# Changing a nanobody's side chains against a bacterial cytoplasmic protein

The nanobody covers a surface of its target, a bacterial cytoplasmic protein, made mostly of loops, with helices alongside. Cysteines and aromatic rings offer nonpolar packing there, among several charged side chains.

Target sequence: MDLPYATLDAAHRHSANHRAELERSDVCGCFFCKKTFEVREVEEWVEDESGTALCPYCGVDSVIGSASGFPVDDAGFIHAMHTRWFS

Starting nanobody: QLQLVESGGGLVQAGGSLRLSCTASGSTYTMGWFRQGPGKEREFVAVIQVSSGKTYYVDSVKGRFTISRDNAKNTLYLQMNSLKSEDTAVYYCAAESLSEPRQFYWGKGTRVTVSS

Backbone model:
């Protein structure tokens, strides 16, 4: 899936200071290791202003929740995010 | 700017072991090892969270690889045991700087070749 640069940048803003949003999310996706999970699996949070999740599988602060409106469980979206931010 | 220097790569027979090292020039938040095999995308291998000491591994290396860190030397290690031909790759050290926690810095890589 080819996504606009602006879309990937907008999604990235939902990867930090987002505890409340994740707690409203049906599913979370990690764009580093590409796994999906439920917010209750998150064991570590960065103690910043609003809380930033660390992925329970790889430990990276690259988690986006479905309440953001982005398709966090879509393989194409996650791959595009991975490529944009980690390659 | 964070500088990362890897060492320890080489040629090894299947079933053998190697230990990779990575020294960081500054304070780090998250450190890890990634690898890129021939014709493949770069993939996650192992990560350690500096503050908590918690470690994470990709499933294919669990039980064979161990990530560790010497806090005093700011040095990251990857002990690779029971190596398989599919472990052949360039291994990259990566870290998030404390001053820029949302950006990873990458080393130049160290080649590991596992022959059968």
């Amino acid at each position: 899936m080819d996504l606009p640069y602006a879309t990937l940048d907008a999604a990235h803003r939902h990867s930090a200071n987002h505890r409340a949003e994740l707690e409203r999310s049906d599913v979370c996706g990690c764009f580093f290791c590409k796994k999906t999970f439920e917010v209750r699996e998150v064991e570590e949070w960065v103690e910043d202003e609003s809380g930033t999740a660390l992925c329970p599988y790889c430990g990276v602060d690259s988690v986006i929740g479905s309440a953001s409106g982005f398709p966090v469980d879509d393989a194409g979206f996650i791959h595009a995010m991975h490529t944009r931010w980690f390659s | 700017q964070l500088q990362l220097v890897e060492s320890g790569g080489g040629l090894v027979q299947a079933g053998g072991s190697l230990r990779l090292s990575c020294t960081a020039s500054g304070s780090t938040y998250t450190m890890g090892w990634f690898r890129q095999g021939p014709g493949k995308e770069r993939e996650f291998v192992a990560v350690i969270q500096v503050s908590s000491g918690k470690t994470y591994y990709v499933d294919s290396v669990k039980g064979r690889f161990t990530i560790s860190r010497d806090n005093a030397k700011n040095t990251l290690y990857l002990q690779m045991n029971s190596l398989k031909s599919e472990d052949t790759a360039v291994y990259y050290c990566a870290a998030e700087s404390l001053s820029e926690p949302r950006q990873f810095y990458w080393g130049k890589g160290t080649r590991v070749t596992v022959s059968s």

All structures and outcomes here come from computation, with no laboratory measurement behind them. Numbering is sequential along each chain and follows no antibody scheme. Each mutant is built on, and compared with, the best sequence so far, called the working design. Changes always refer to the binder.

## V47Y/Y56H/F104V

Binder V47 rests on target C58. Binder Y56 hydrogen-bonds to target E44 and lies along P56 to G59, while binder F104 meets target F32, V60 and F86. Incorporating these changes is predicted to reduce affinity sharply. No reliable pose emerges, perhaps because several packing surfaces are reshaped at once.

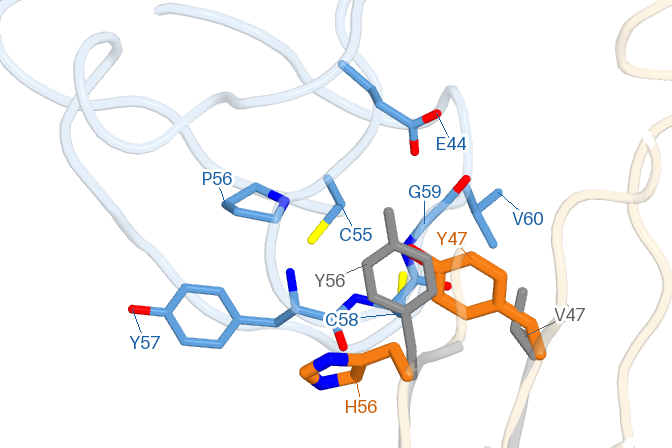
Y56H and V47Y are laid onto the earlier pose near target E44 and C55 to V60, with old side chains gray, new ones orange and target residues blue. Dashes in these pictures mark polar contacts in a single prediction; the text follows the consensus of the predictions, so the two can differ.

## Y29F/V47I/Q49N

Binder Y29 and V47 touch target V46 and C58, respectively. Binder Q49 leans on target L54 and hydrogen-bonds to the G59 backbone. The predicted outcome for binding is a decline. Although each change is conservative, the pose becomes uncertain, and none can be blamed alone.

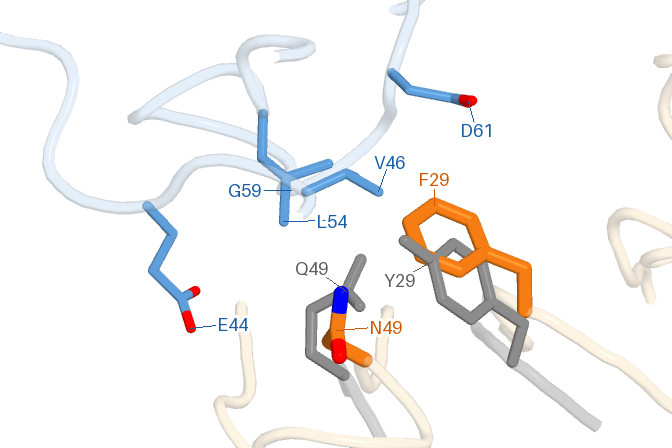
Y29F and Q49N appear with target V46, L54 and G59.

## Y29S/Q49R/S52T

Binder Y29 touches target V46, binder Q49 meets target L54 and G59, and binder S52 hydrogen-bonds to target E44. Predicted affinity is essentially unaltered, and the starting design stays.

Of the changed positions, only R49 keeps a contact, with target L54, and binder Y56 loses target P56. New packing of binder F34 and F44 against target H82 and C33 may compensate.

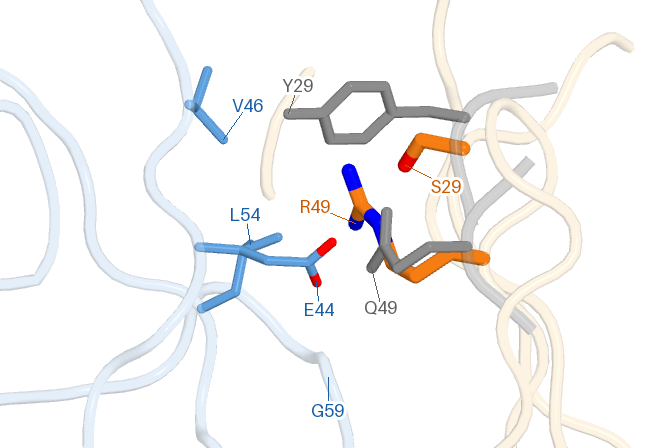
Q49R and Y29S appear with target E44, V46, L54 and G59.

## T30A

Binder T30 has no lasting contact with the target. Alanine here is expected to reduce affinity greatly. The complex has no dependable pose, a result that direct contacts do not explain.

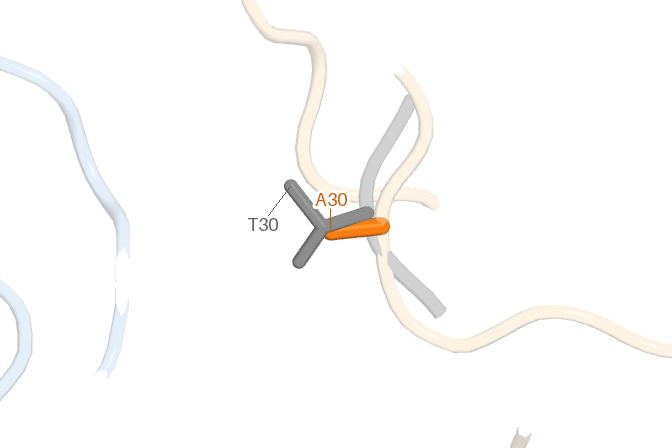
T30A is shown with no target residue close enough to draw.

## Y56S

Binder Y56 bonds to target E44 and covers the loop from P56 to G59. The computed outcome is a steep decline in binding. The binder's placement is unresolved. Serine retains a hydroxyl, so the likely loss is the ring's reach and packing area.

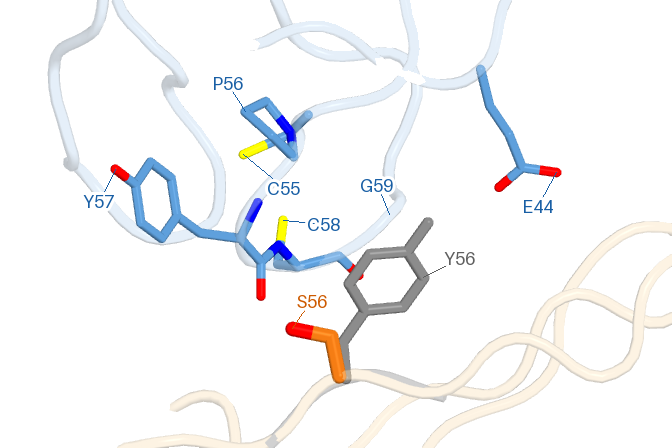
Y56S is laid onto the earlier pose beside target E44 and C55 to G59.

## R102S

Binder R102 hydrogen-bonds to target H12 and S15 and forms a salt bridge with D61. Predicted affinity is compromised. No clear pose remains, plausibly because a short, neutral serine cannot span those partners.

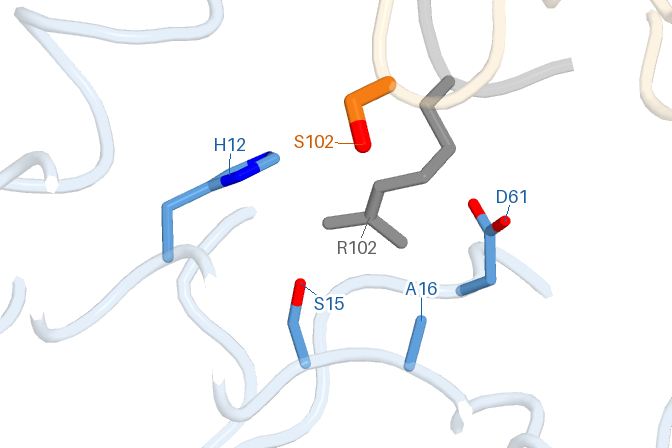
R102S appears with target H12, S15, A16 and D61.

## P101Y

Binder P101 makes no consistent target contact. Incorporating tyrosine is predicted to boost affinity, and P101Y enters the working design.

Y101 hydrogen-bonds to target D48, and binder Y29 gains a hydrogen bond to target D61. The longer side chain probably helps by bringing a donor to an unused carboxylate. Removing proline may also let the loop adjust.

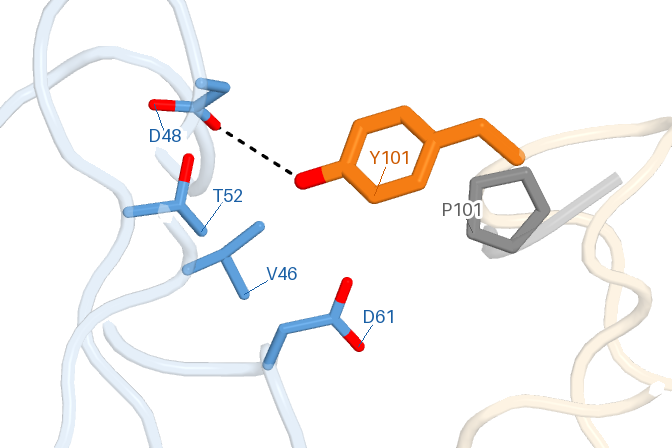
P101Y appears with target V46, D48, T52 and D61.

## Q49A/S52N/Y56Q

Binder Q49 holds target L54 and G59. Binder S52 and Y56 share target E44, and the tyrosine also covers P56 to G59. The modelled outcome is a large decline in binding. The pose is unreliable, which fits the earlier loss of the Y56 ring, though all three changes may contribute.

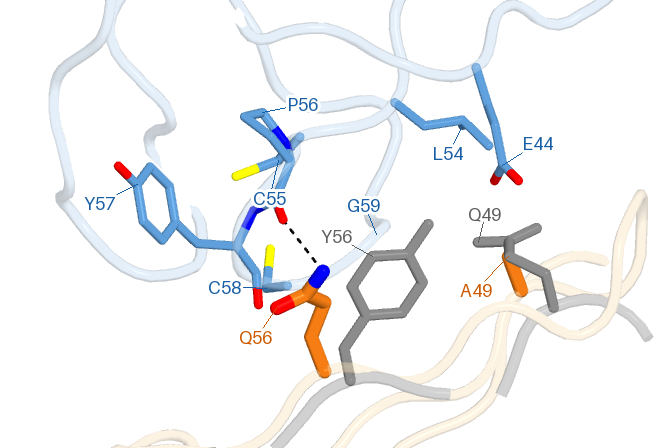
Y56Q and Q49A appear with target E44 and L54 to G59.

## Y56W/R102F

Binder Y56 links target E44 with P56 to G59, while binder R102 now engages target H12, S15, A16 and D61. Affinity is computed to be lower.

W56 contacts target L54 and Y57 to G59 but lacks the E44 bond. Binder F102 lies against target H12, F31, D61, S62, W85 and F86. Binder V47 and S52 lose their contacts, while binder K54 gains a salt bridge to target E44. The new packing apparently cannot repay the lost polar bonds.

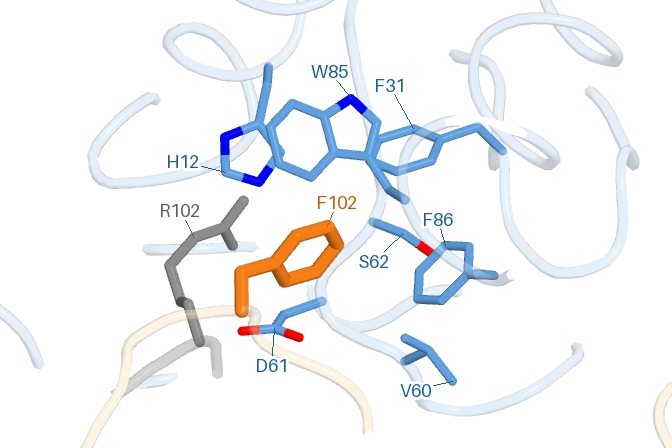
R102F appears with target H12, F31, D61, W85 and F86.

## E96Y/R102Y

Binder E96 sits near the like-charged target D61, the salt-bridge partner of binder R102. Two tyrosines here are predicted to reduce affinity severely. No trustworthy pose results. Any relief of repulsion is probably outweighed by losing the arginine or adding bulk.

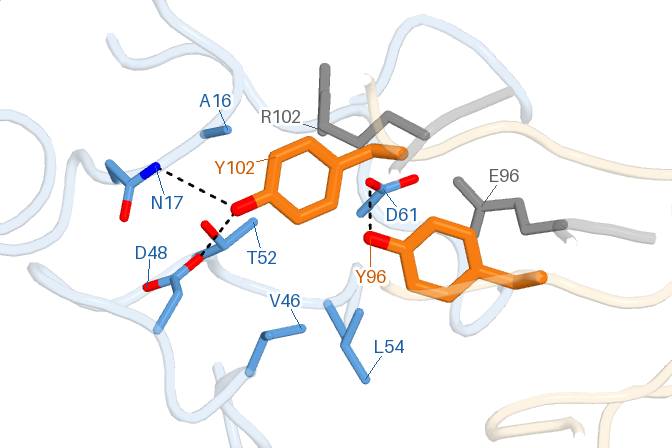
R102Y and E96Y appear with target A16, N17, D48 and D61.

## Y56F/E96T/R102I

Binder Y56 bonds to target E44, and binder E96 lies near target D61, which binder R102 ties to target H12 and S15. The expected outcome for binding is a decline.

F56 still covers target Y57 to G59 but has no hydroxyl for E44. Binder T96 only grazes target D61, and binder I102 touches it without a charge to offer. Binder V47 and F104 also lose target C58 and F32, respectively. Nonpolar contact again seems a poor substitute for polar bonds.

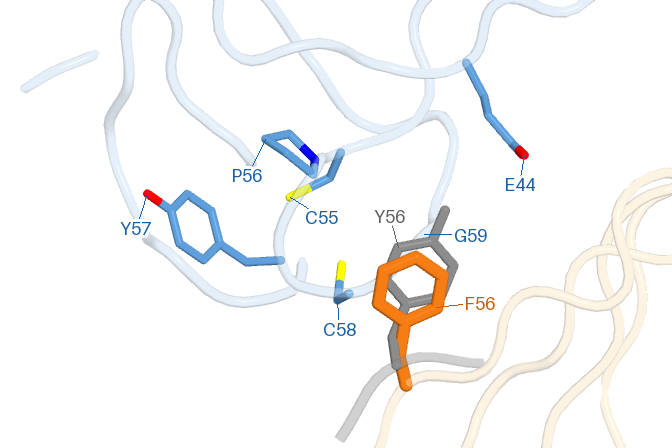
Y56F appears with target E44 and C55 to G59.

## Q49W

Binder Q49 rests against target L54 and bonds to the G59 backbone. Predicted affinity is heavily compromised. The binder finds no settled pose, suggesting that a rigid indole fits poorly where a flexible polar chain sits.

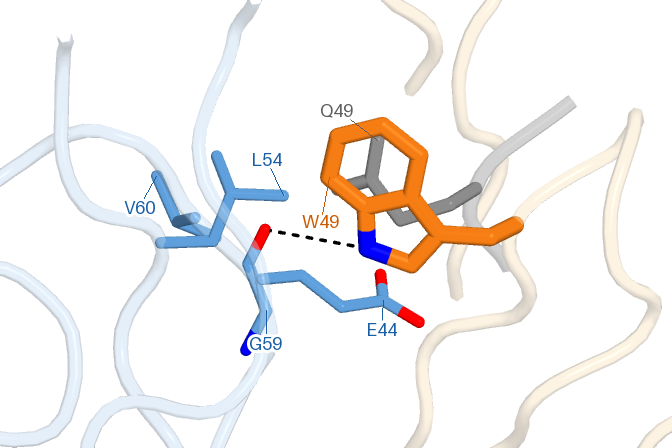
Q49W appears with target E44, L54, G59 and V60.

## R102G

Binder R102 engages target H12, S15, A16 and D61, including backbone atoms. Glycine is expected to reduce affinity drastically. The pose becomes uncertain, presumably because no side chain remains to support that network and the loop is looser.

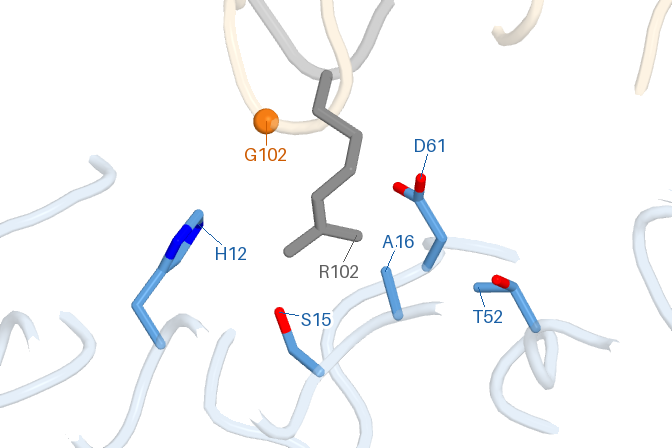
R102G appears with target H12, S15, A16 and D61.

## T30A in the P101Y background

Binder T30 still has no regular target partner. The predicted outcome for binding is a decline. A30 has no partner either, but neighbouring Y29 loses its bond to target D61, so threonine may help position this binder loop.

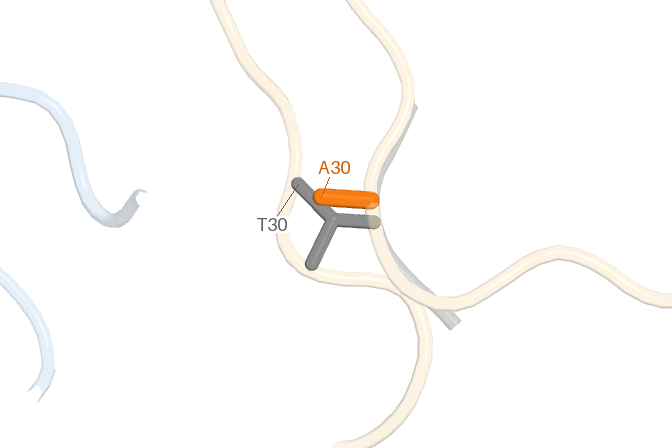
T30A is shown without target residues, as none is close enough.

## T30A/Q49R

Binder T30 makes no stable contact, while binder Q49 meets target L54 and the G59 backbone. Predicted affinity is improved, and both changes join P101Y in the working design.

R49 keeps both of glutamine's contacts, and binder F44 gains target C33. Binder Y29 and S52 lose their bonds to target D61 and E44. Since T30A alone is unfavorable, Q49R accounts for the gain in this background. Its positive charge may suit the acidic surroundings, although it forms no salt bridge.

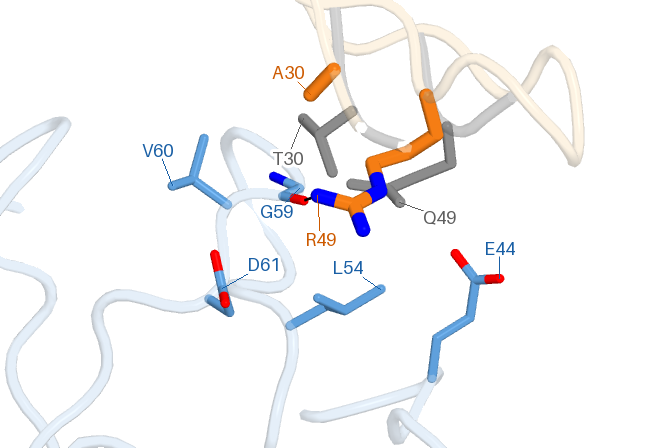
Q49R and T30A appear with target E44, L54, G59 and D61.

## E96K

Binder E96 places a negative charge close to target D61. Incorporating lysine is predicted to reduce affinity.

K96 does form a salt bridge with target D61, and binder Y29 regains its bond there. However, binder Y56 loses its bond to target E44, and binder R102 loses packing against target S15. Repairing one charge pair appears to disturb more valuable contacts.

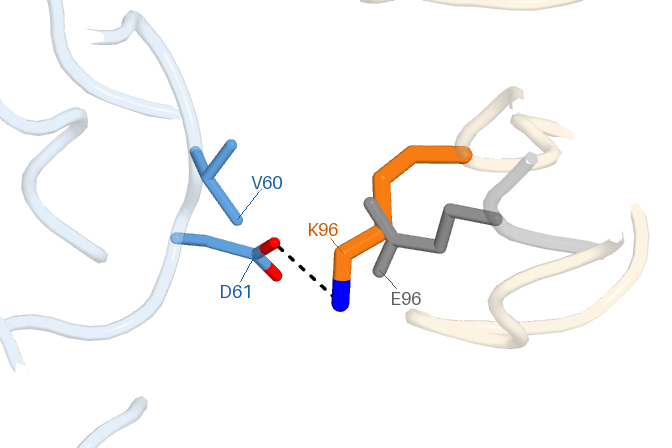
E96K appears with target V60 and D61.

## R49S/K54Y

Binder R49 contacts target L54 and G59, and binder K54 forms salt bridges with target E43 and E44. The modelled outcome is a major decline in binding. No convincing pose remains. Losing two positive charges near an acidic patch may matter, as may serine's short reach.

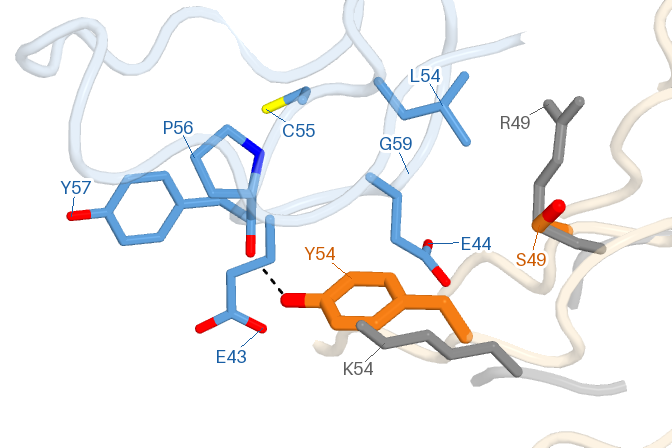
K54Y and R49S appear with target E43, E44, L54 and G59.

## R49L

Binder R49 lies against target L54 and donates a hydrogen bond to the G59 backbone. Computed affinity is strongly compromised. The placement is indeterminate, perhaps because branched, nonpolar leucine offers neither the reach nor the donor.

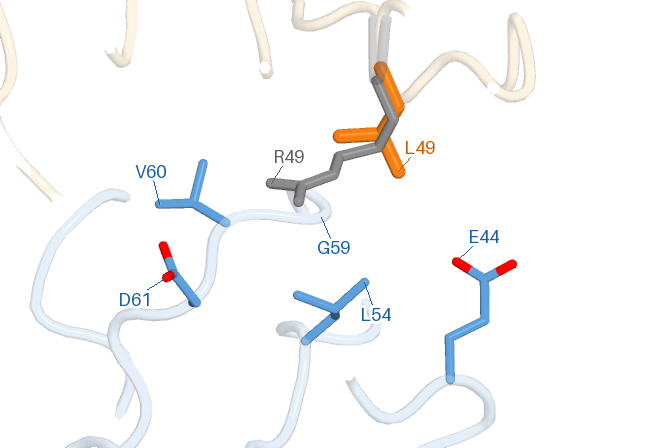
R49L appears with target E44, L54, G59 and D61.

## Y29S/S52T/K54S

Binder Y29 and S52 now lack persistent contacts, while binder K54 pairs with target E43 and E44. These changes are predicted to boost affinity, and all three are kept.

Binder T52 and S54 both hydrogen-bond to target E44. Binder F44 gains target Y57, and binder W106 gains target F32. Two short hydroxyl side chains may seat the binder better than a mobile lysine does, but the credit belongs to the set.

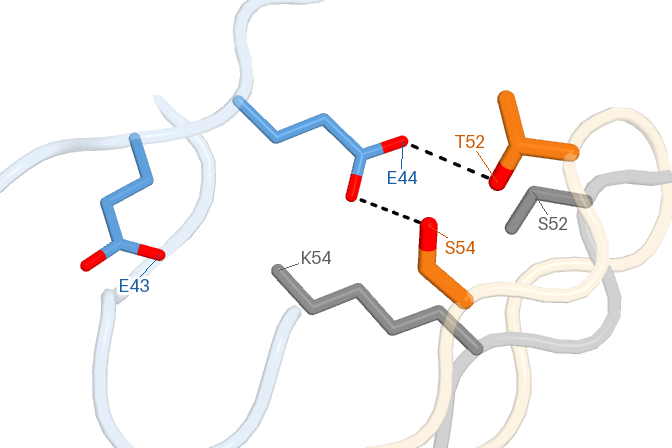
K54S and S52T appear with target E43 and E44.

## Y29S/T30A/Q49R/S52T/K54S/P101Y

The best design overall carries these six changes. It is predicted to bind far better than the starting nanobody, with a confidently modelled interface.

Final sequence: QLQLVESGGGLVQAGGSLRLSCTASGSTSAMGWFRQGPGKEREFVAVIRVSTGSTYYVDSVKGRFTISRDNAKNTLYLQMNSLKSEDTAVYYCAAESLSEYRQFYWGKGTRVTVSS

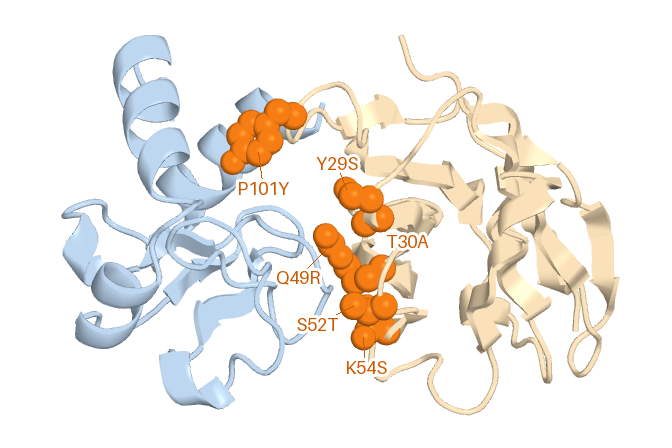
The whole final complex shows the target in pale blue and the binder in pale orange, with changed side chains as orange spheres.

## What this target wants from a binder

The predictions favor tyrosine at binder position 56, with its ring on target P56 to G59 and its hydroxyl on E44. They also favor arginine at binder position 102, linking target S15 and D61. Every mutant replacing either fares worse.

Binder position 49 does best with a long, flexible donor, arginine or glutamine, that lies on target L54 and reaches the G59 backbone. Small hydroxyl side chains at binder positions 52 and 54 suit target E44 in the final combination. Tyrosine at binder position 101 is favored over proline, although its bond to target D48 is not among the final contacts.

Nonpolar packing comes from binder F44 and V47 around target C58, and from binder F34, F104 and W106 around target F32, with the last two also reaching F86. None of these is tested alone.

The predictions argue against leucine or tryptophan at binder position 49, against trading polar bonds for extra packing, and against lysine at 96 despite its salt bridge. They also call for judging changes in context: T30A is unfavorable alone, yet is carried forward alongside Q49R.